The target is large ribosomal subunit protein eL30.

Target sequence: MVAAKKTKKSLESINSRLQLVMKSGKYVLGYKQTLKMIRQGKAKLVILANNCPALRKSEIEYYAMLAKTGVHHYSGNNIELGTACGKYYRVCTLAIIDPGDSDIIRSMPEQTGEK

Starting nanobody, numbered sequentially along the chain: QVQLVESGGGLVQAGGSLRLSCAVSGRTFSKYFLGWFRQAPGKEREFVAGILGPGGTTYVADSAKGRFTISRDNAKNSVYLQMDSLKPEDTALYYCAAIELVPYGDTGFYTWEIYWGQGTQVTVSS

Here is the predicted structure of the unmutated complex.
Amino acid sequence: MVAAKKTKKSLESINSRLQLVMKSGKYVLGYKQTLKMIRQGKAKLVILANNCPALRKSEIEYYAMLAKTGVHHYSGNNIELGTACGKYYRVCTLAIIDPGDSDIIRSMPEQTGEK
Amino acid sequence: QVQLVESGGGLVQAGGSLRLSCAVSGRTFSKYFLGWFRQAPGKEREFVAGILGPGGTTYVADSAKGRFTISRDNAKNSVYLQMDSLKPEDTALYYCAAIELVPYGDTGFYTWEIYWGQGTQVTVSS
């Protein structure tokens, strides 16, 4: 097989899972709050819009690696991510603290990487 | 396949200095997060210092802040850890690591792959 295995289900699924976090879980939005939660070890997953500035993205990814926080690159820009969060403003980055009823954390790959 | 070879370890008196080197070969050097970790007997491996990409942003663990400096030489594909004001508690096997953020299929999620060197021993006597 084959080219990338991206499916329509994976995109729709992330939006639905995120909306359920917004209703039933705990989260923070925005670069400063996201980085704070990662560094405190409270973030389980960080989501980055596809137009997140490269330096900001790299910094968040680095701290996520240290804290073993999951990383998701959202396929949409910060307008689309904001809409997915149910907000009237742009969201470039966000962190999920408690998924609530959402299975978004269970859908993450296991963190590995040692050889 | 990436390979990492550490050098520069040894025995040093407390208060002394030591410079560790890590040669990185195989894949393109510039795309990795590069760093140093250490493991003392009976303890888990812990982060010491890291350097991010060609831009050279550095990160140093609180236990080493102000004493250790990480740097890289892209022309030599090498990473360095300058260790000053060494203490007996710095005694450990020091590992160089290359870290790659890897997409997990087309799901949007990422994992980390970490490539380790074999380590170089640093022993700080009182």

None of these binders was made or tested; all structures and binding effects are computed predictions.

## Variant 1: G53N

G53, in the binder's CDR2, had no lasting contact with the target. G53N was predicted to be neutral for binding, so the starting nanobody remained the working design. The asparagine found no steady partner either. Elsewhere, binder K31 formed a salt bridge with target E61 but approached the like-charged target K57, effects that may have offset each other.

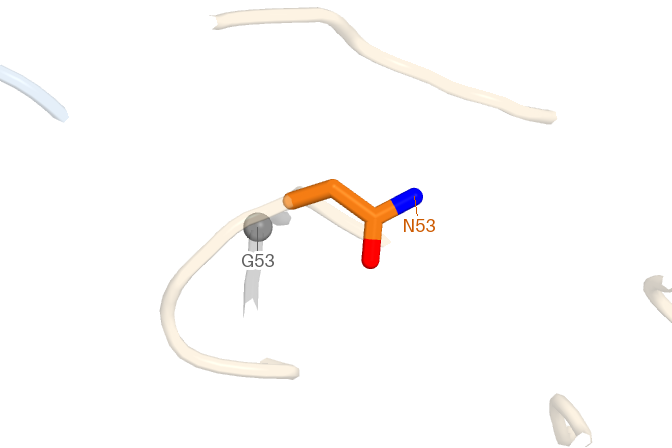
G53N is shown with the old residue gray and the new one orange; target residues, blue in these close-ups, are too distant to appear here. Here and below, any dashes link polar atoms that lie close in one sampled model; the text counts only contacts that most of the models share.

## Variant 2: Y59S/Y110F

In CDR2, binder Y59 lay against target Y62 and Y63. In CDR3, Y110 touched and hydrogen-bonded to target H73 and made backbone hydrogen bonds with target V71 and Q111. The variant's predicted affinity probably stayed level with the working design, and neither swap was kept.

S59 lost target Y62 but hydrogen-bonded to Y63, while binder F33 reached target E61. F110 retained only the V71 bond and H73 packing, suggesting that the hydroxyl was dispensable, though the swaps could have compensated for each other.

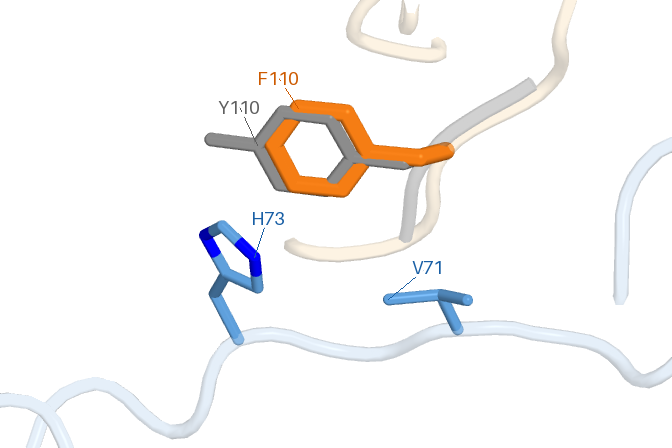
Y110F is shown with target V71 and H73.

## Variant 3: Y115V

Binder Y115, at the end of CDR3, only grazed target K115. In the Y115V variant, modelled recognition of the target was poorer, and the tyrosine stayed. No reliable binding arrangement emerged. So slight a contact hardly explained the loss; the ring may have supported the loop's shape.

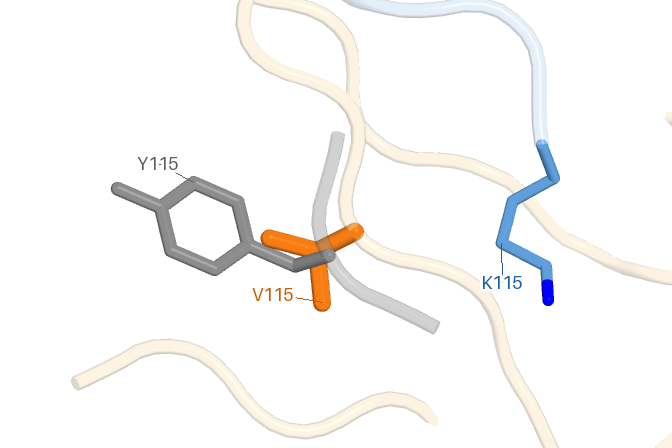
Y115V is shown beside target K115.

## Variant 4: D106N

This swap removed the charge of CDR3 residue D106, which rested against target K6. The prediction classed D106N as affinity-neutral, and it was not adopted. N106 held no steady contact, so the pairing with lysine had probably contributed little.

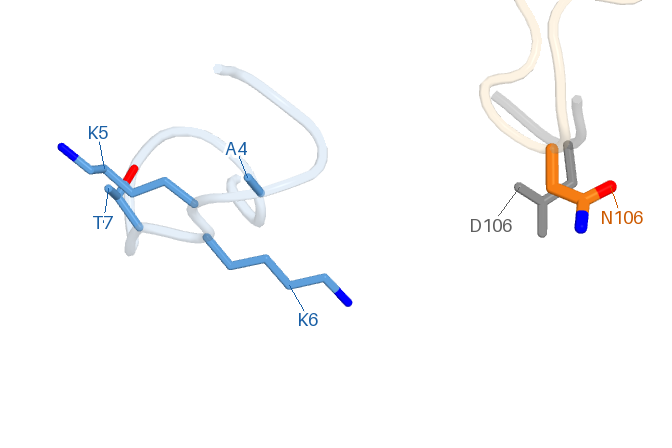
D106N is shown with target A4, K5, K6 and T7.

## Variant 5: T107S

T107 in CDR3 brushed target H72. Once T107S was made, the computed interaction was preserved, and the working design was left alone. Serine touched H72 just as lightly, suggesting that threonine's methyl group mattered little.

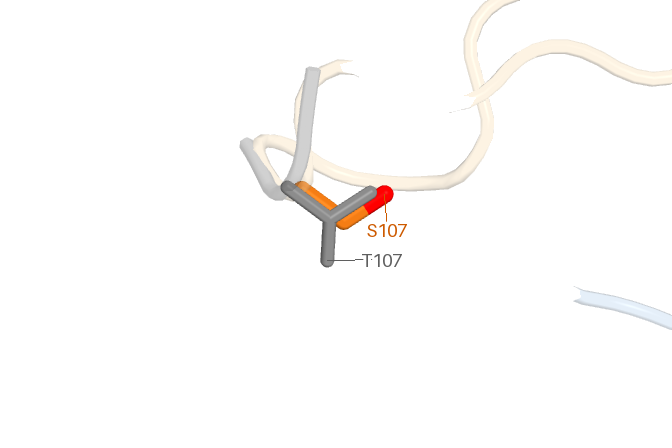
T107S is shown with no target residue near enough to draw.

## Variant 6: P54A/Y59F

Both swaps fell in CDR2, where P54 had no stable target contact and Y59 leaned on target Y62 and Y63. P54A/Y59F was predicted to be favorable for binding and became the working design.

A54 lightly touched target L55 and S58, and F59 kept both tyrosines while adding target E59. Binder F33 gained target E61, whereas binder W116 lost target E114. Removing the proline may have relaxed the loop, or the less polar ring may have fitted the target helix better; neither swap was tried alone.

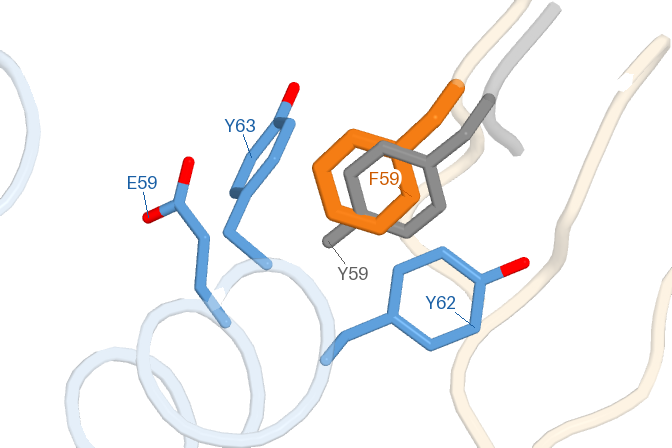
Y59F is shown with target E59, Y62 and Y63.

## Variant 7: G50V

Binder G50, in CDR2, made glancing contact with target Y62. The G50V variant's predicted affinity probably sank far below that of the working design, and glycine was retained. The nanobody could not be placed with confidence. A branched side chain may have crowded the space that Y62 occupied.

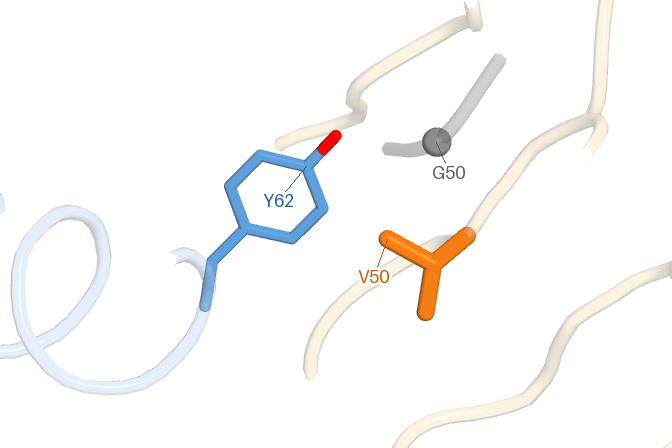
G50V is shown next to target Y62.

## Variant 8: G50V/L101D

Here the swap at G50, near target Y62, was paired with one at CDR3 residue L101, which lay against target E61. Predicted recognition of the target was far poorer, and the pair was discarded. Again there was no dependable model of the complex. Aspartate could have been repelled by E61, but G50V alone had already caused a large loss, leaving the effect of L101D unknown.

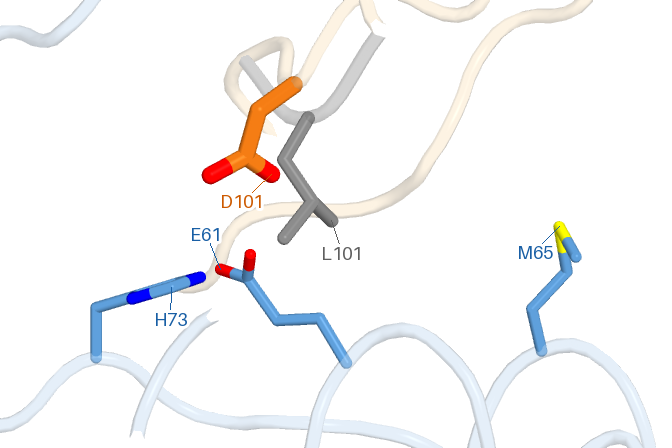
L101D is shown with target E61, M65 and H73.

## Variant 9: F109N/Y115L

In CDR3, F109 nestled among target L45, H72, M108 and P109, and Y115 now rested on target K115. F109N/Y115L was computed to be strongly affinity-reducing and was dropped. Its binding geometry was uncertain. A small polar amide probably filled the largely hydrophobic pocket badly, although losing Y115 could also have contributed.

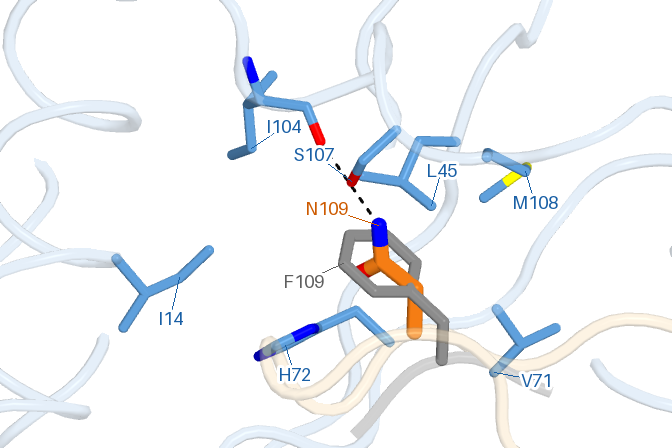
F109N is shown among target I14, L45, V71, H72, I104, S107 and M108.

## Variant 10: F109W

This swap enlarged the binder ring that sat against target L45, H72, M108 and P109. Once F109W was made, the predicted interaction was undermined, so phenylalanine stayed.

Yet tryptophan kept those partners and reached target I14. Binder Y110 and W116 also gained packing with target V71 and E114, respectively, and binder W112 gained a backbone hydrogen bond to target T112. These contacts did not explain the decline; perhaps the larger ring fitted only with strain.

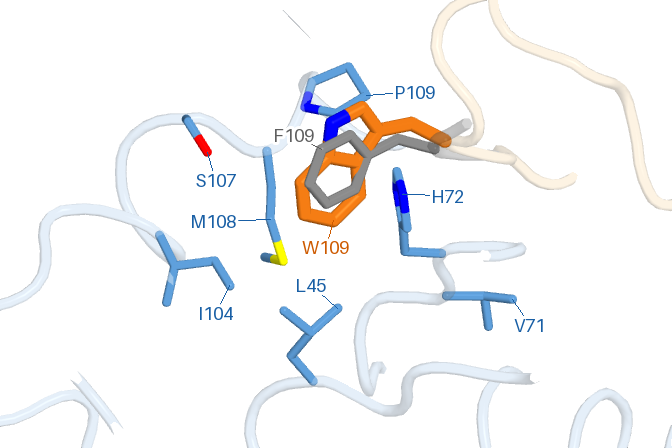
F109W is shown among target L45, V71, H72, I104, S107, M108 and P109.

## Variant 11: G108L

G108 in CDR3 hydrogen-bonded through its backbone to target H72 and to the backbone of target H73. G108L was predicted to be highly unfavorable for binding and was set aside. No trustworthy bound structure resulted. Glycine probably allowed a close approach to the target strand, or a backbone bend, that leucine could not reproduce.

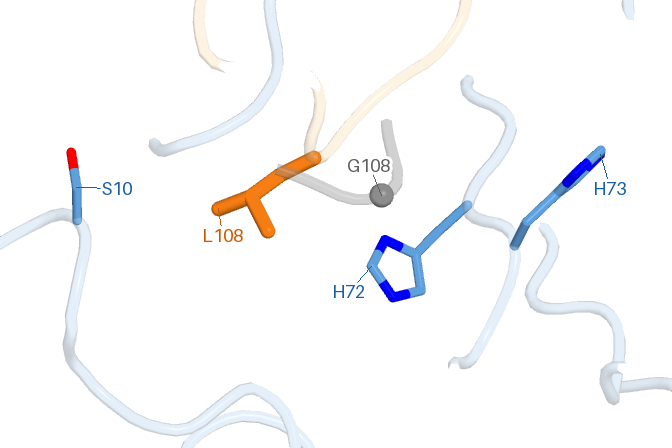
G108L, overlaid on the earlier design's pose, is shown with target S10, H72 and H73.

## Variant 12: G53N

The G53N swap returned, now alongside P54A/Y59F, with binder G53 still lacking a steady target contact. The variant's predicted affinity probably rose above that of the working design, which it replaced.

N53 made no lasting contact, though binder Y110 gained packing against target V71. No direct contact explained the benefit. Since the swap had been neutral in the starting nanobody, it may have shaped CDR2 differently with alanine rather than proline next door.

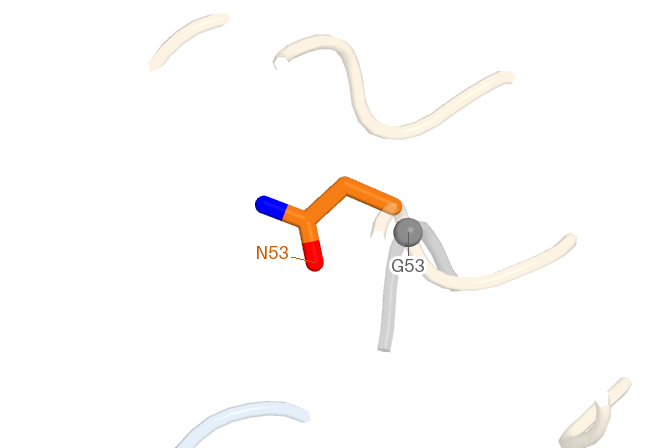
G53N is shown with no target residue within drawing range.

## Variant 13: I114T

I114 in CDR3 shared a backbone hydrogen bond with K115 at the target's C-terminus. In the I114T variant, computed recognition of the target was much poorer, and isoleucine was kept. T114 had no persistent contact, and binder Y110 lost its packing on target V71. Although the lost bond belonged to the backbone, the larger hydrophobic side chain may have held it in position.

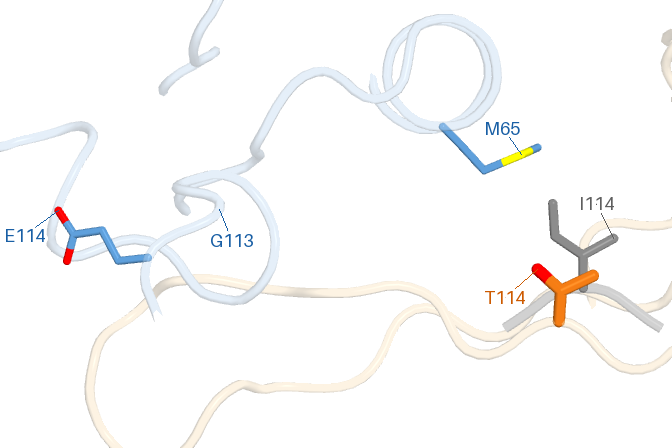
I114T is shown with target M65, G113 and E114.

## Variant 14: Y110V

Binder Y110 lay against target V71 and H73, hydrogen-bonded to H73, and made backbone bonds with V71 and Q111. The prediction classed Y110V as affinity-enhancing, and it joined the working design.

Valine kept the packing and backbone bonds but lost the hydrogen bond to H73, while binder G108 lost its bond to target H72. Beta-branched residues favor extended backbones, so valine may have steadied the pairing with the target strand.

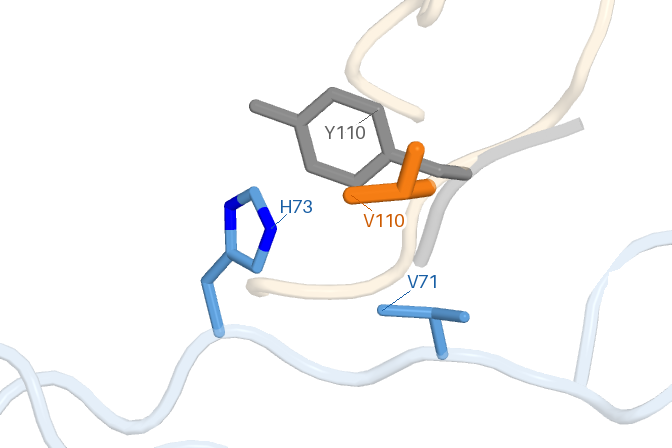
Y110V is shown with target V71 and H73.

## Variant 15: F33L/F59Y

F33 in CDR1 contacted target S58, E61 and Y62, and F59 in CDR2 contacted target E59, Y62 and Y63. With F33L/F59Y in place, the modelled interaction was weakened, so both phenylalanines stayed.

L33 retained only target Y62, which binder Y59 no longer touched. Binder T107 gained a backbone hydrogen bond to target H72, and binder Y115 lost target K115. Thinner coverage of the helix was a plausible cause, but the two swaps' shares could not be separated.

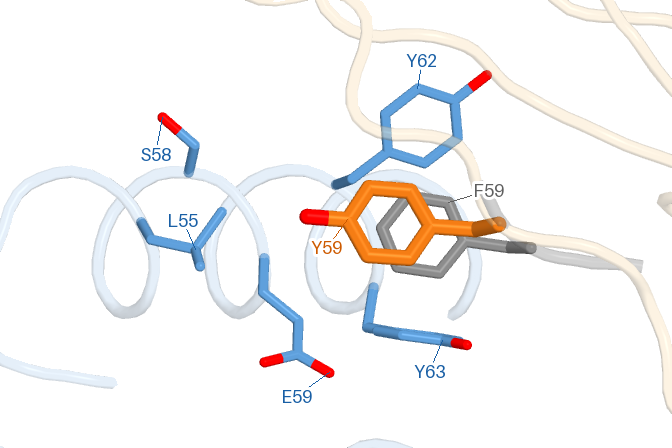
F59Y is shown with target L55, S58, E59, Y62 and Y63.

## Variant 16: L52V

L52 in CDR2 sat against target S58, E59 and Y62. L52V was predicted to be neutral for binding and was not carried forward. The shorter valine kept S58 and Y62 but lost E59, suggesting that this contact was of little consequence.

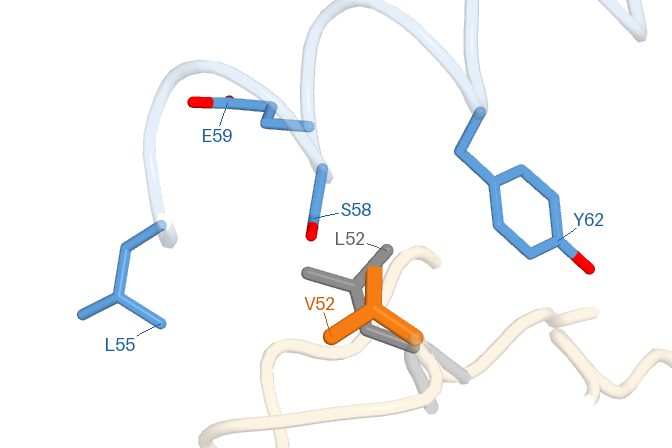
L52V is shown with target L55, S58, E59 and Y62.

## The resulting design

The best design carried G53N/P54A/Y59F/Y110V and was predicted to bind far better than the starting nanobody, with a confidently modelled interface.

Final sequence: QVQLVESGGGLVQAGGSLRLSCAVSGRTFSKYFLGWFRQAPGKEREFVAGILNAGGTTFVADSAKGRFTISRDNAKNSVYLQMDSLKPEDTALYYCAAIELVPYGDTGFVTWEIYWGQGTQVTVSS

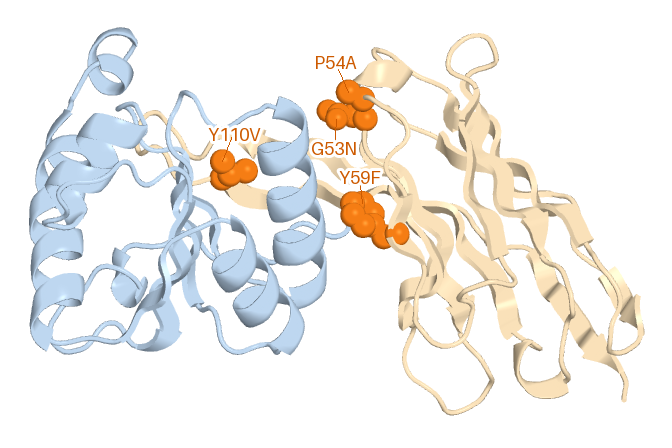
The whole final complex is shown with the target pale blue, the binder pale orange and the side chains that differ from the start as orange spheres.

Against the target helix around Y62, the predictions favored a hydrophobic, largely aromatic surface, supplied by binder F33, F47, L52, F59 and I99. Valine was tolerated at binder position 52, but position 50 was best left as glycine. A54 and F59 helped as a pair, and N53 helped only once they were present.

Along the target strand from V71 to H73, they favored backbone pairing through CDR3, with glycine at 108, valine over tyrosine at 110, and phenylalanine at 109 to fill the adjoining pocket. Toward target M65 and the C-terminal tail, the modelled interface rested on bulky binder residues: W112, which was never varied, I114 and Y115.

The predictions argued against adding bulk at binder G50 or G108, enlarging F109, or shrinking I114 or Y115. Polar replacements at 101 and 109 and a leucine at 33 also looked risky, though each was seen only alongside another swap.